Researcher: How does a binder grip a helical surface where acidic and basic side chains sit side by side? The target is a Micrococcaceae transcriptional regulator with an XRE-family helix-turn-helix domain.

The target sequence is: MGDIIAFQPKRLNSEPPLRNVFGSILKETRQKRGERLVEVAQRAAISTQYLSEIERGRKDASSEVFASVARALDMTMFDLTSQAARQLYTTQQSVSGPVCLAA

The starting nanobody, numbered sequentially along its chain, is: EVQLVESGGGVVQPGGSLRLSCAASGSISSINAMAWYRQAPGKQRELVALITSRGRTTSADSVKGRFTISRVNAKDTVYLQMNSLRPEDTALYYCYMLGFSVFTFTDYWGQGTLVTVSS

Backbone model:
Amino acid sequence: MGDIIAFQPKRLNSEPPLRNVFGSILKETRQKRGERLVEVAQRAAISTQYLSEIERGRKDASSEVFASVARALDMTMFDLTSQAARQLYTTQQSVSGPVCLAA
Amino acid sequence: EVQLVESGGGVVQPGGSLRLSCAASGSISSINAMAWYRQAPGKQRELVALITSRGRTTSADSVKGRFTISRVNAKDTVYLQMNSLRPEDTALYYCYMLGFSVFTFTDYWGQGTLVTVSS
């Protein structure tokens, strides 16, 4: 009974959920353009709160919703997925390889 | 490697006008937005005006009606027409482009061009 409150870590391989990666790219793009949440949400035909949750990775969204937000930021889904793939690839490369072999 | 080159800065009297220009020295495969930022001594860098690839523009409230951003579609070139200049417009003005190159979606920044408004 002494360890019934034991911490059980979630699956924490090196790969973040895709919604987090997409959300951060969309948020960064909006911020670099100096645009407010309400402006982008209006163009994407979603609520400001929903866009905020998407940007923070707290809400799964359908591919159609991600496409609408991307288009509101003048991005194609290809732009979004390419940047996401690059981020995931770079993260994967940095955790592997021969650097762990100290001579 | 893409470099942004600004020109058109200088010294001007209050009420005067200047036109800043900025061109990319290389190829950016897809430009999402172009902008001008400025930084006065001791202040944070702030957005002055931005134009999207679809032609939507935004401006800081402090320059609205006085500054106009525009672009040339045939080249990666952005302009800032600055009218009715005031001493508080004195700053280093930076060209900015957000774009997709072969491998990255990233920021491109110029070195800045100085605008001084004084009598």

Modeller: Every structure and binding effect here is computed, not measured. Initially, the binder's CDR1 loop uses Asn32 to hydrogen bond with target Arg33 and the backbone of Leu73 and Asp74. CDR2 lies by target Arg33 and Asp74, while CDR3 reaches target Lys32, Met75 and Gln83.

Researcher: Will T58R, in CDR2, let the binder engage the target more strongly?

Modeller: Yes, stronger binding is predicted, making this the running best. Thr58 has no lasting contact, whereas the longer arginine rests on target Gly34, hydrogen bonds to its backbone and forms a salt bridge with target Glu39.

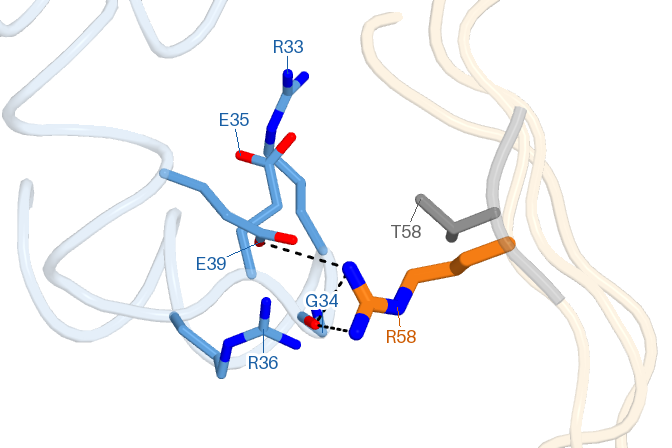
T58R near target Gly34 and Glu39, with the old side chain gray, the new one orange and target residues blue. Each close-up shows one of several predicted models, with close polar atoms joined by dashes; the discussion ignores those that don't recur across predictions.

Researcher: Is T52D in CDR2, with F103E and T104D in CDR3, favourable or unfavourable?

Modeller: Strongly unfavourable in the predictions. Beforehand, Thr52 lies against target Arg33, Phe103 makes a backbone hydrogen bond with target Arg86, and Thr104 only grazes the surface. The variant cannot be placed reliably. Three added acids might be repelled by target Asp74 and Asp79, but no single edit can be blamed.

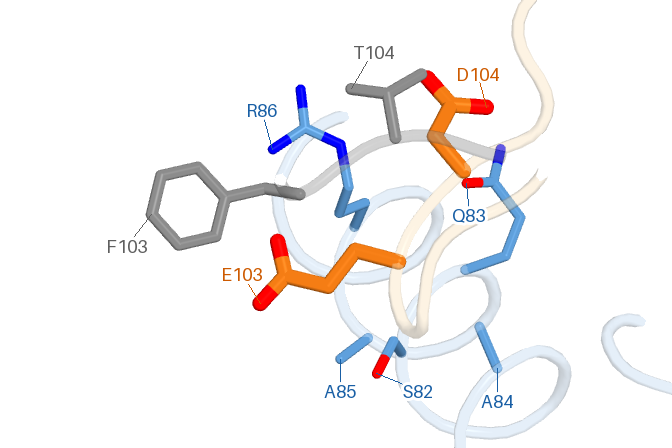
F103E and T104D near target Gln83 and Arg86, with the variant laid onto the earlier pose.

Researcher: Is T52S worth synthesizing for tighter binding?

Modeller: No, it is expected to bind worse. Serine gives up threonine's packing against target Arg33 to touch and hydrogen bond with target Asp74, and CDR3 contacts shift. The new bond apparently does not repay the loss of threonine's methyl group.

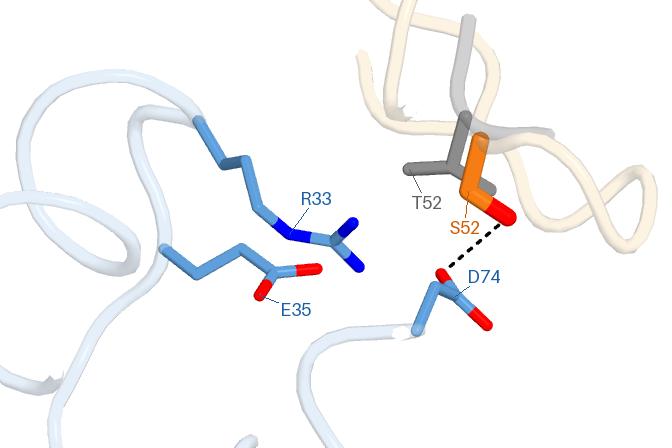
T52S beside target Arg33, Glu35 and Asp74.

Researcher: Would L98N, in CDR3, count as affinity maturation?

Modeller: No, it sharply erodes predicted affinity. Leu98 presses against target Lys32, which asparagine hardly reaches, and binder Phe100 and Phe105 lose some contacts too. Lysine's charged tip sits on a hydrocarbon stem, which probably suits leucine better than a polar amide.

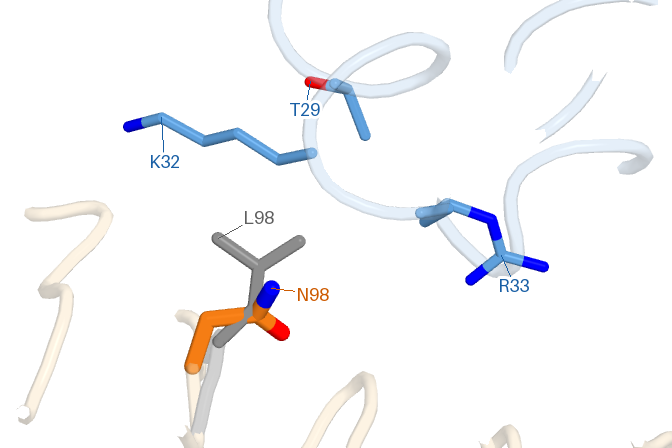
L98N beside target Thr29, Lys32 and Arg33.

Researcher: Are L98T, F100H and F105Q together likely to harm binding?

Modeller: Yes, this CDR3 step is modelled as harmful. Thr98 keeps little of leucine's contact with target Lys32. His100 exchanges target Phe78 and Ser82 for Met75 and Gln83, hydrogen bonding to the latter. Gln105 meets target Lys32 but gives up Thr29, Met75 and Gln83. Losing hydrophobic surface plausibly costs more than the new contacts return.

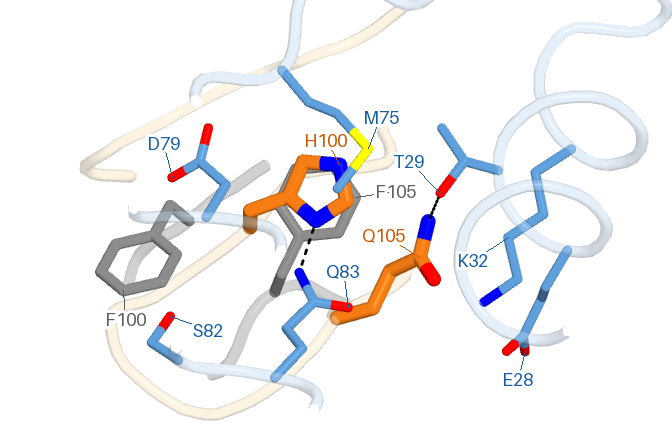
F100H and F105Q among target Lys32, Met75, Asp79 and Gln83.

Researcher: Will Y96F with L98D, both in CDR3, strengthen the grip?

Modeller: No, a far weaker grip is predicted. In the running best, Tyr96 brushes target Lys32 and Leu98 leans on it, while the variant has no trustworthy placement. Aspartate might seem a natural partner for lysine, but it removes nonpolar surface and is costly to strip of water. That is a possible cause, though Y96F may contribute.

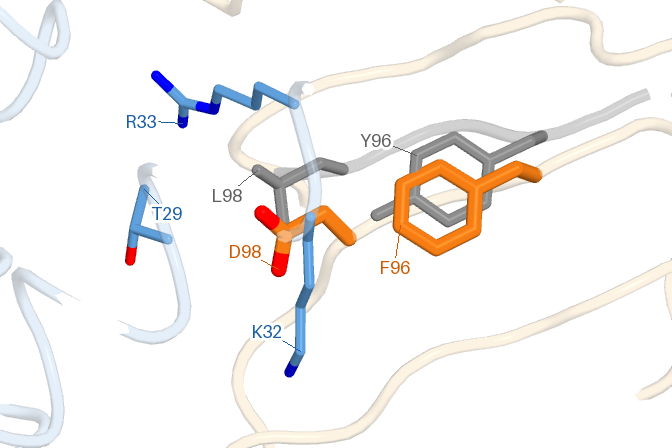
Y96F and L98D near target Thr29, Lys32 and Arg33.

Researcher: How do L50I and R56I, in CDR2, affect binding?

Modeller: The computed effect is unfavourable. Ile50 keeps leucine's contact with target Arg33. Ile56, however, loses arginine's salt bridges to target Glu35 and Asp74 and its packing on target Arg43. Those contacts may outweigh any repulsion between Arg56 and the nearby target arginines, although the two edits are not separated.

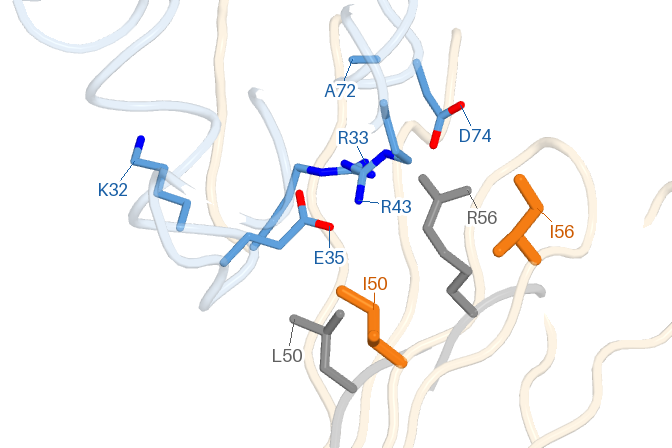
L50I and R56I among target Arg33, Glu35, Arg43 and Asp74.

Researcher: Is a variant with S53R and R54S in CDR2, plus F105L in CDR3, worth making?

Modeller: Likely so: predicted binding improves, and all three edits join the running best. Ser53 scarcely meets target Asp74, whereas Arg53 lies against it and hydrogen bonds to its backbone. Ser54 replaces a salt bridge to that aspartate with a hydrogen bond and removes a positive charge near target Arg71. Leu105 moves its packing from target Thr29, Met75 and Gln83 to Glu28, keeping the backbone bond to Gln83. Relocating the arginine may ease repulsion, but the credit belongs to the set.

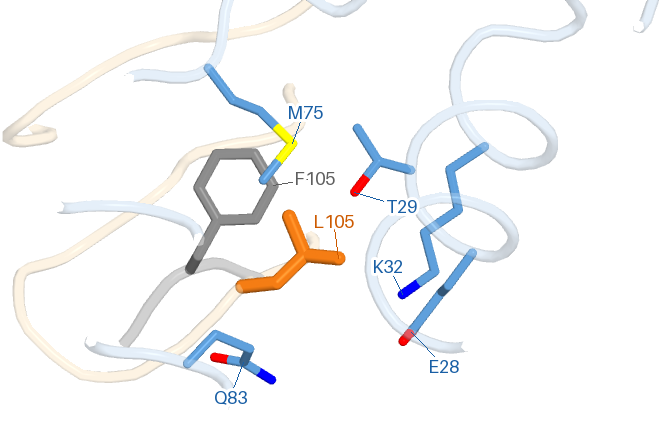
F105L among target Glu28, Thr29, Met75 and Gln83.

Researcher: Does F103D mature affinity?

Modeller: No, modelled affinity stays about flat, so the edit is left behind. Both side chains only skim target Gln83 and Arg86, and aspartate forms no salt bridge. Binder Arg53 loses its bond to the target Asp74 backbone without evident cost.

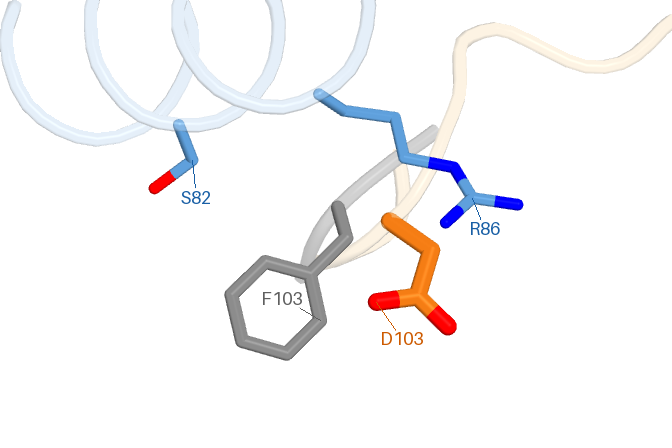
F103D near target Ser82 and Arg86.

Researcher: Would L50F with S54G do harm?

Modeller: Yes, the predicted loss is large. Phe50 still lies on target Arg33, Gly54 bonds to target Asp74 through its backbone, and binder Arg58 stops packing against target Gly34. These small shifts hardly explain the drop, though a bulky ring or a looser loop might.

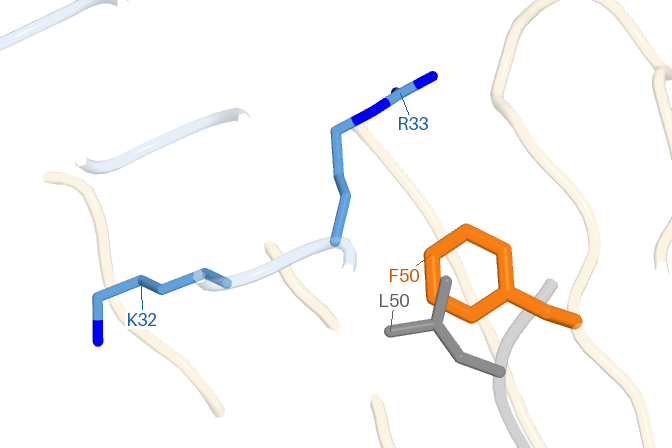
L50F beside target Lys32 and Arg33.

Researcher: Will A33S, in CDR1, make the binder hold on more strongly?

Modeller: No, it is expected to hold far less strongly. Either residue makes only glancing contact with target Arg33, though binder Ser54 loses its hydrogen bond to target Asp74. A hydroxyl here may disturb how the loops sit, but the contacts leave the size of the effect unexplained.

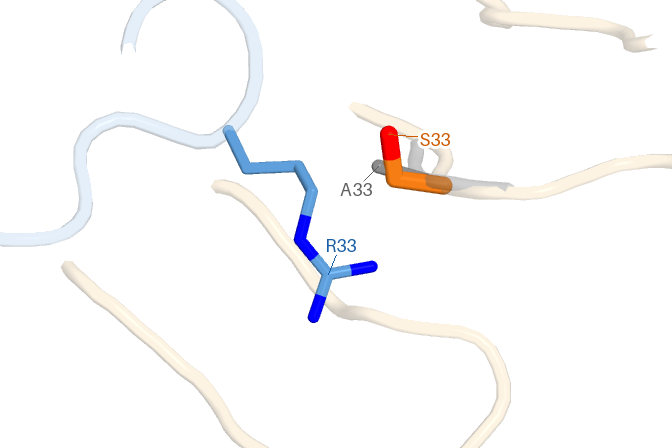
A33S beside target Arg33.

Researcher: Is the combination of R56Q, R58Q and L105R favourable?

Modeller: It is computed to be very unfavourable. Binder Arg56, Arg58 and Leu105 rest on target Arg43, Gly34 and Glu28 respectively, and with all three replaced no dependable binding arrangement emerges. Glutamine lacks arginine's reach and charge, and Arg105 could be repelled by target Lys32, but these are inferences.

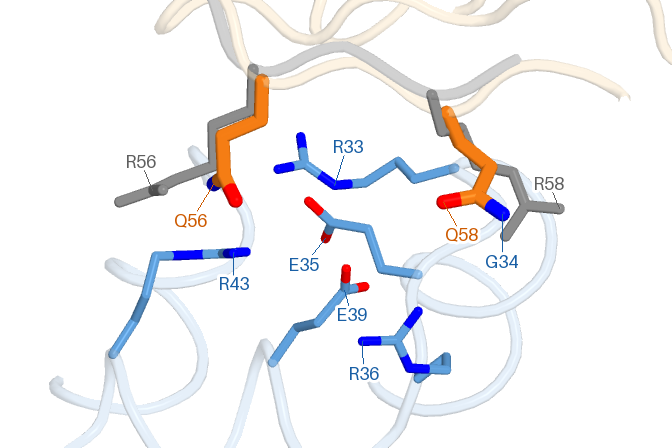
R56Q and R58Q near target Gly34, Glu39 and Arg43, with the variant superimposed on the earlier pose.

Researcher: Is T52S worth synthesizing on the current running best?

Modeller: No, predicted binding is again worse. Serine once more trades packing on target Arg33 for a hydrogen bond to target Asp74, while binder Arg53 gains a salt bridge to target Asp79. The same result in two backgrounds supports a role for the methyl group.

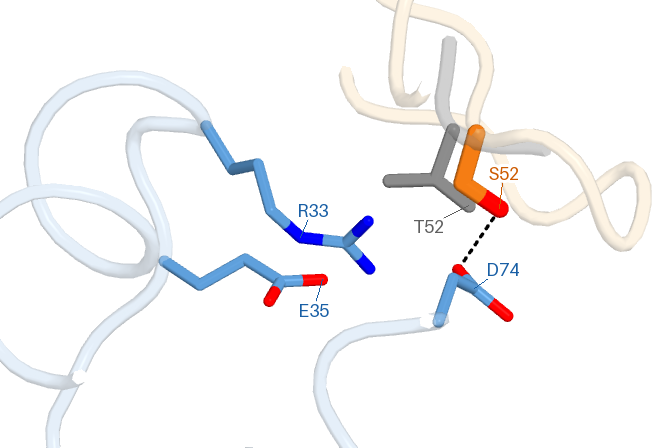
T52S with target Arg33, Glu35 and Asp74.

Researcher: Would T52Y with D107W, in CDR2 and CDR3, be affinity-maturing?

Modeller: No, modelled affinity falls steeply. The step replaces Thr52, which contacts target Arg33, and Asp107, which touches target Lys32 and pairs with its charge. The variant's position is uncertain. Tryptophan cannot keep that salt bridge, and either large ring might crowd the interface.

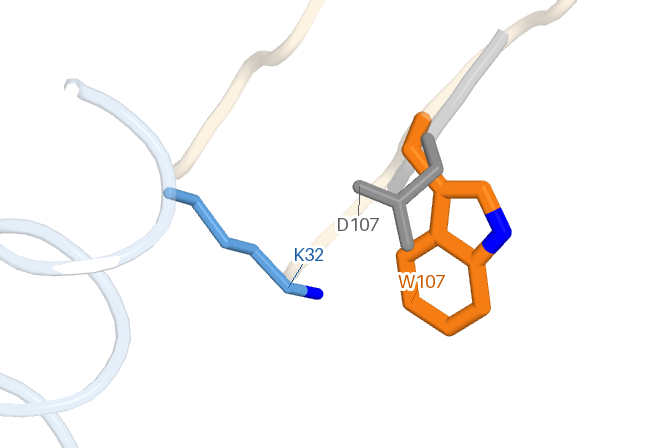
D107W beside target Lys32, with the variant laid onto the earlier pose.

Researcher: Are S30A, L50M and Y96A, one in each CDR, likely to be harmful?

Modeller: Yes, severely so in the predictions. The alanines lose faint contacts, Ser30's with target Asp79 and Tyr96's with target Lys32. Met50 keeps target Arg33 and adds Glu35. Other contacts appear, but binder Asn32 loses its bonds to the backbone of target Leu73 and Asp74, and binder Thr52 leaves Arg33. Those losses may matter more than the gains.

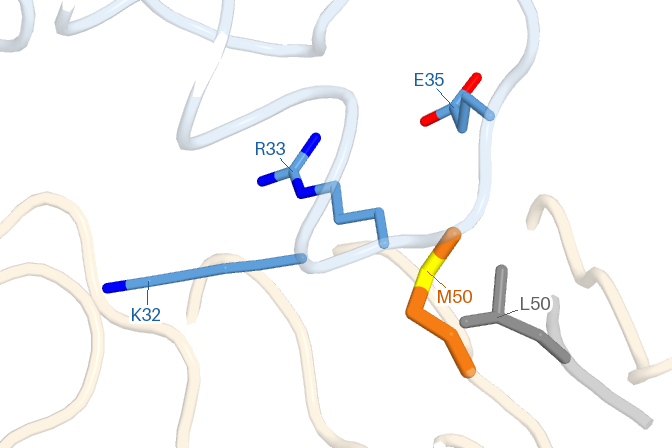
L50M beside target Lys32, Arg33 and Glu35.

Researcher: Will T104P tighten the interaction?

Modeller: No, it is predicted to bind about as strongly, and is not kept. Proline, like threonine, only brushes target Gln83 and Arg86. Binder Val102 gains a backbone hydrogen bond to that arginine with no clear benefit.

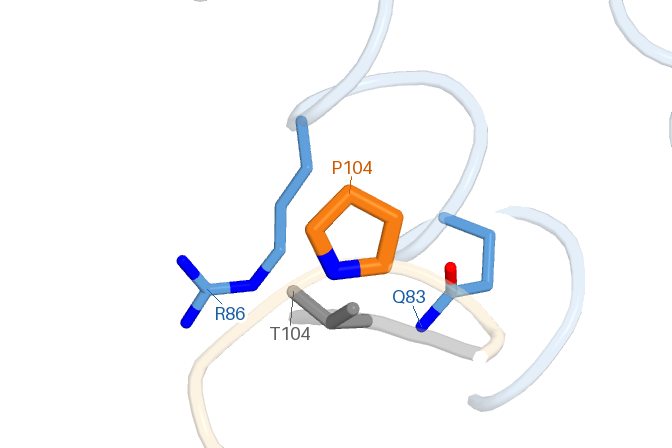
T104P near target Gln83 and Arg86.

Researcher: Is F103L with T104G favourable or unfavourable?

Modeller: Favourable as modelled, so this becomes the running best. Both positions stay at the fringe, near target Arg86, and binder Val102 gains a backbone bond to it. Since T104P gives that bond without improvement, the contacts do not explain the gain. Smaller residues may let the loop settle more comfortably.

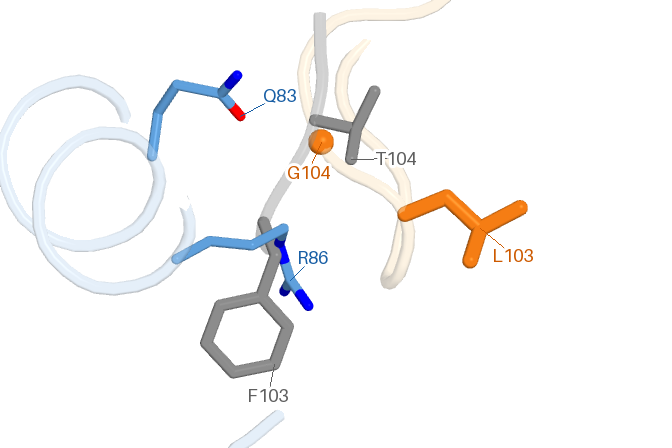
F103L and T104G near target Gln83 and Arg86, with the old binder laid onto the new pose.

Researcher: Which design is best overall?

Modeller: The one carrying S53R, R54S, T58R, F103L, T104G and F105L. It is predicted to bind far better than the start, with a confidently modelled interface.

Its sequence is: EVQLVESGGGVVQPGGSLRLSCAASGSISSINAMAWYRQAPGKQRELVALITRSGRTRSADSVKGRFTISRVNAKDTVYLQMNSLRPEDTALYYCYMLGFSVLGLTDYWGQGTLVTVSS

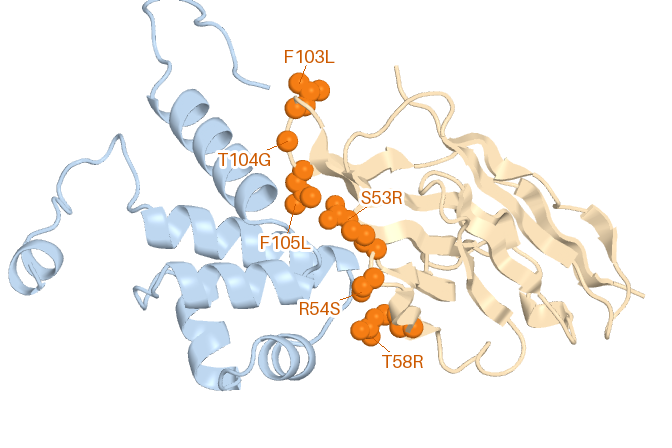
The whole final complex, with the target pale blue, the binder pale orange and side chains that differ from the start as orange spheres.

Researcher: What does this target want from a binder?

Modeller: The predictions favour compact packing against its basic side chains: binder Leu50 and Thr52 on target Arg33, and binder Leu98 on target Lys32, whose charge binder Asp107 meets. They favour hydrogen bond donors around target Asp74, supplied by binder Asn32, Thr52, Arg53 and Ser54. Arginines at binder positions 53, 56 and 58 reach target Asp79, Asp74 and Glu39 respectively, though only Arg58's benefit is isolated. In CDR3, hydrophobic Phe100 covers target Met75 and Asp79, and Leu105 covers target Glu28, while binder positions 103 and 104 tolerate more variety.

The predictions disfavour polar replacements for binder Leu98 and serine at binder positions 33 or 52. Less certainly, because the edits come in groups, they argue against large rings at 50, 52 or 107, adding several acids at once, and removing Arg56.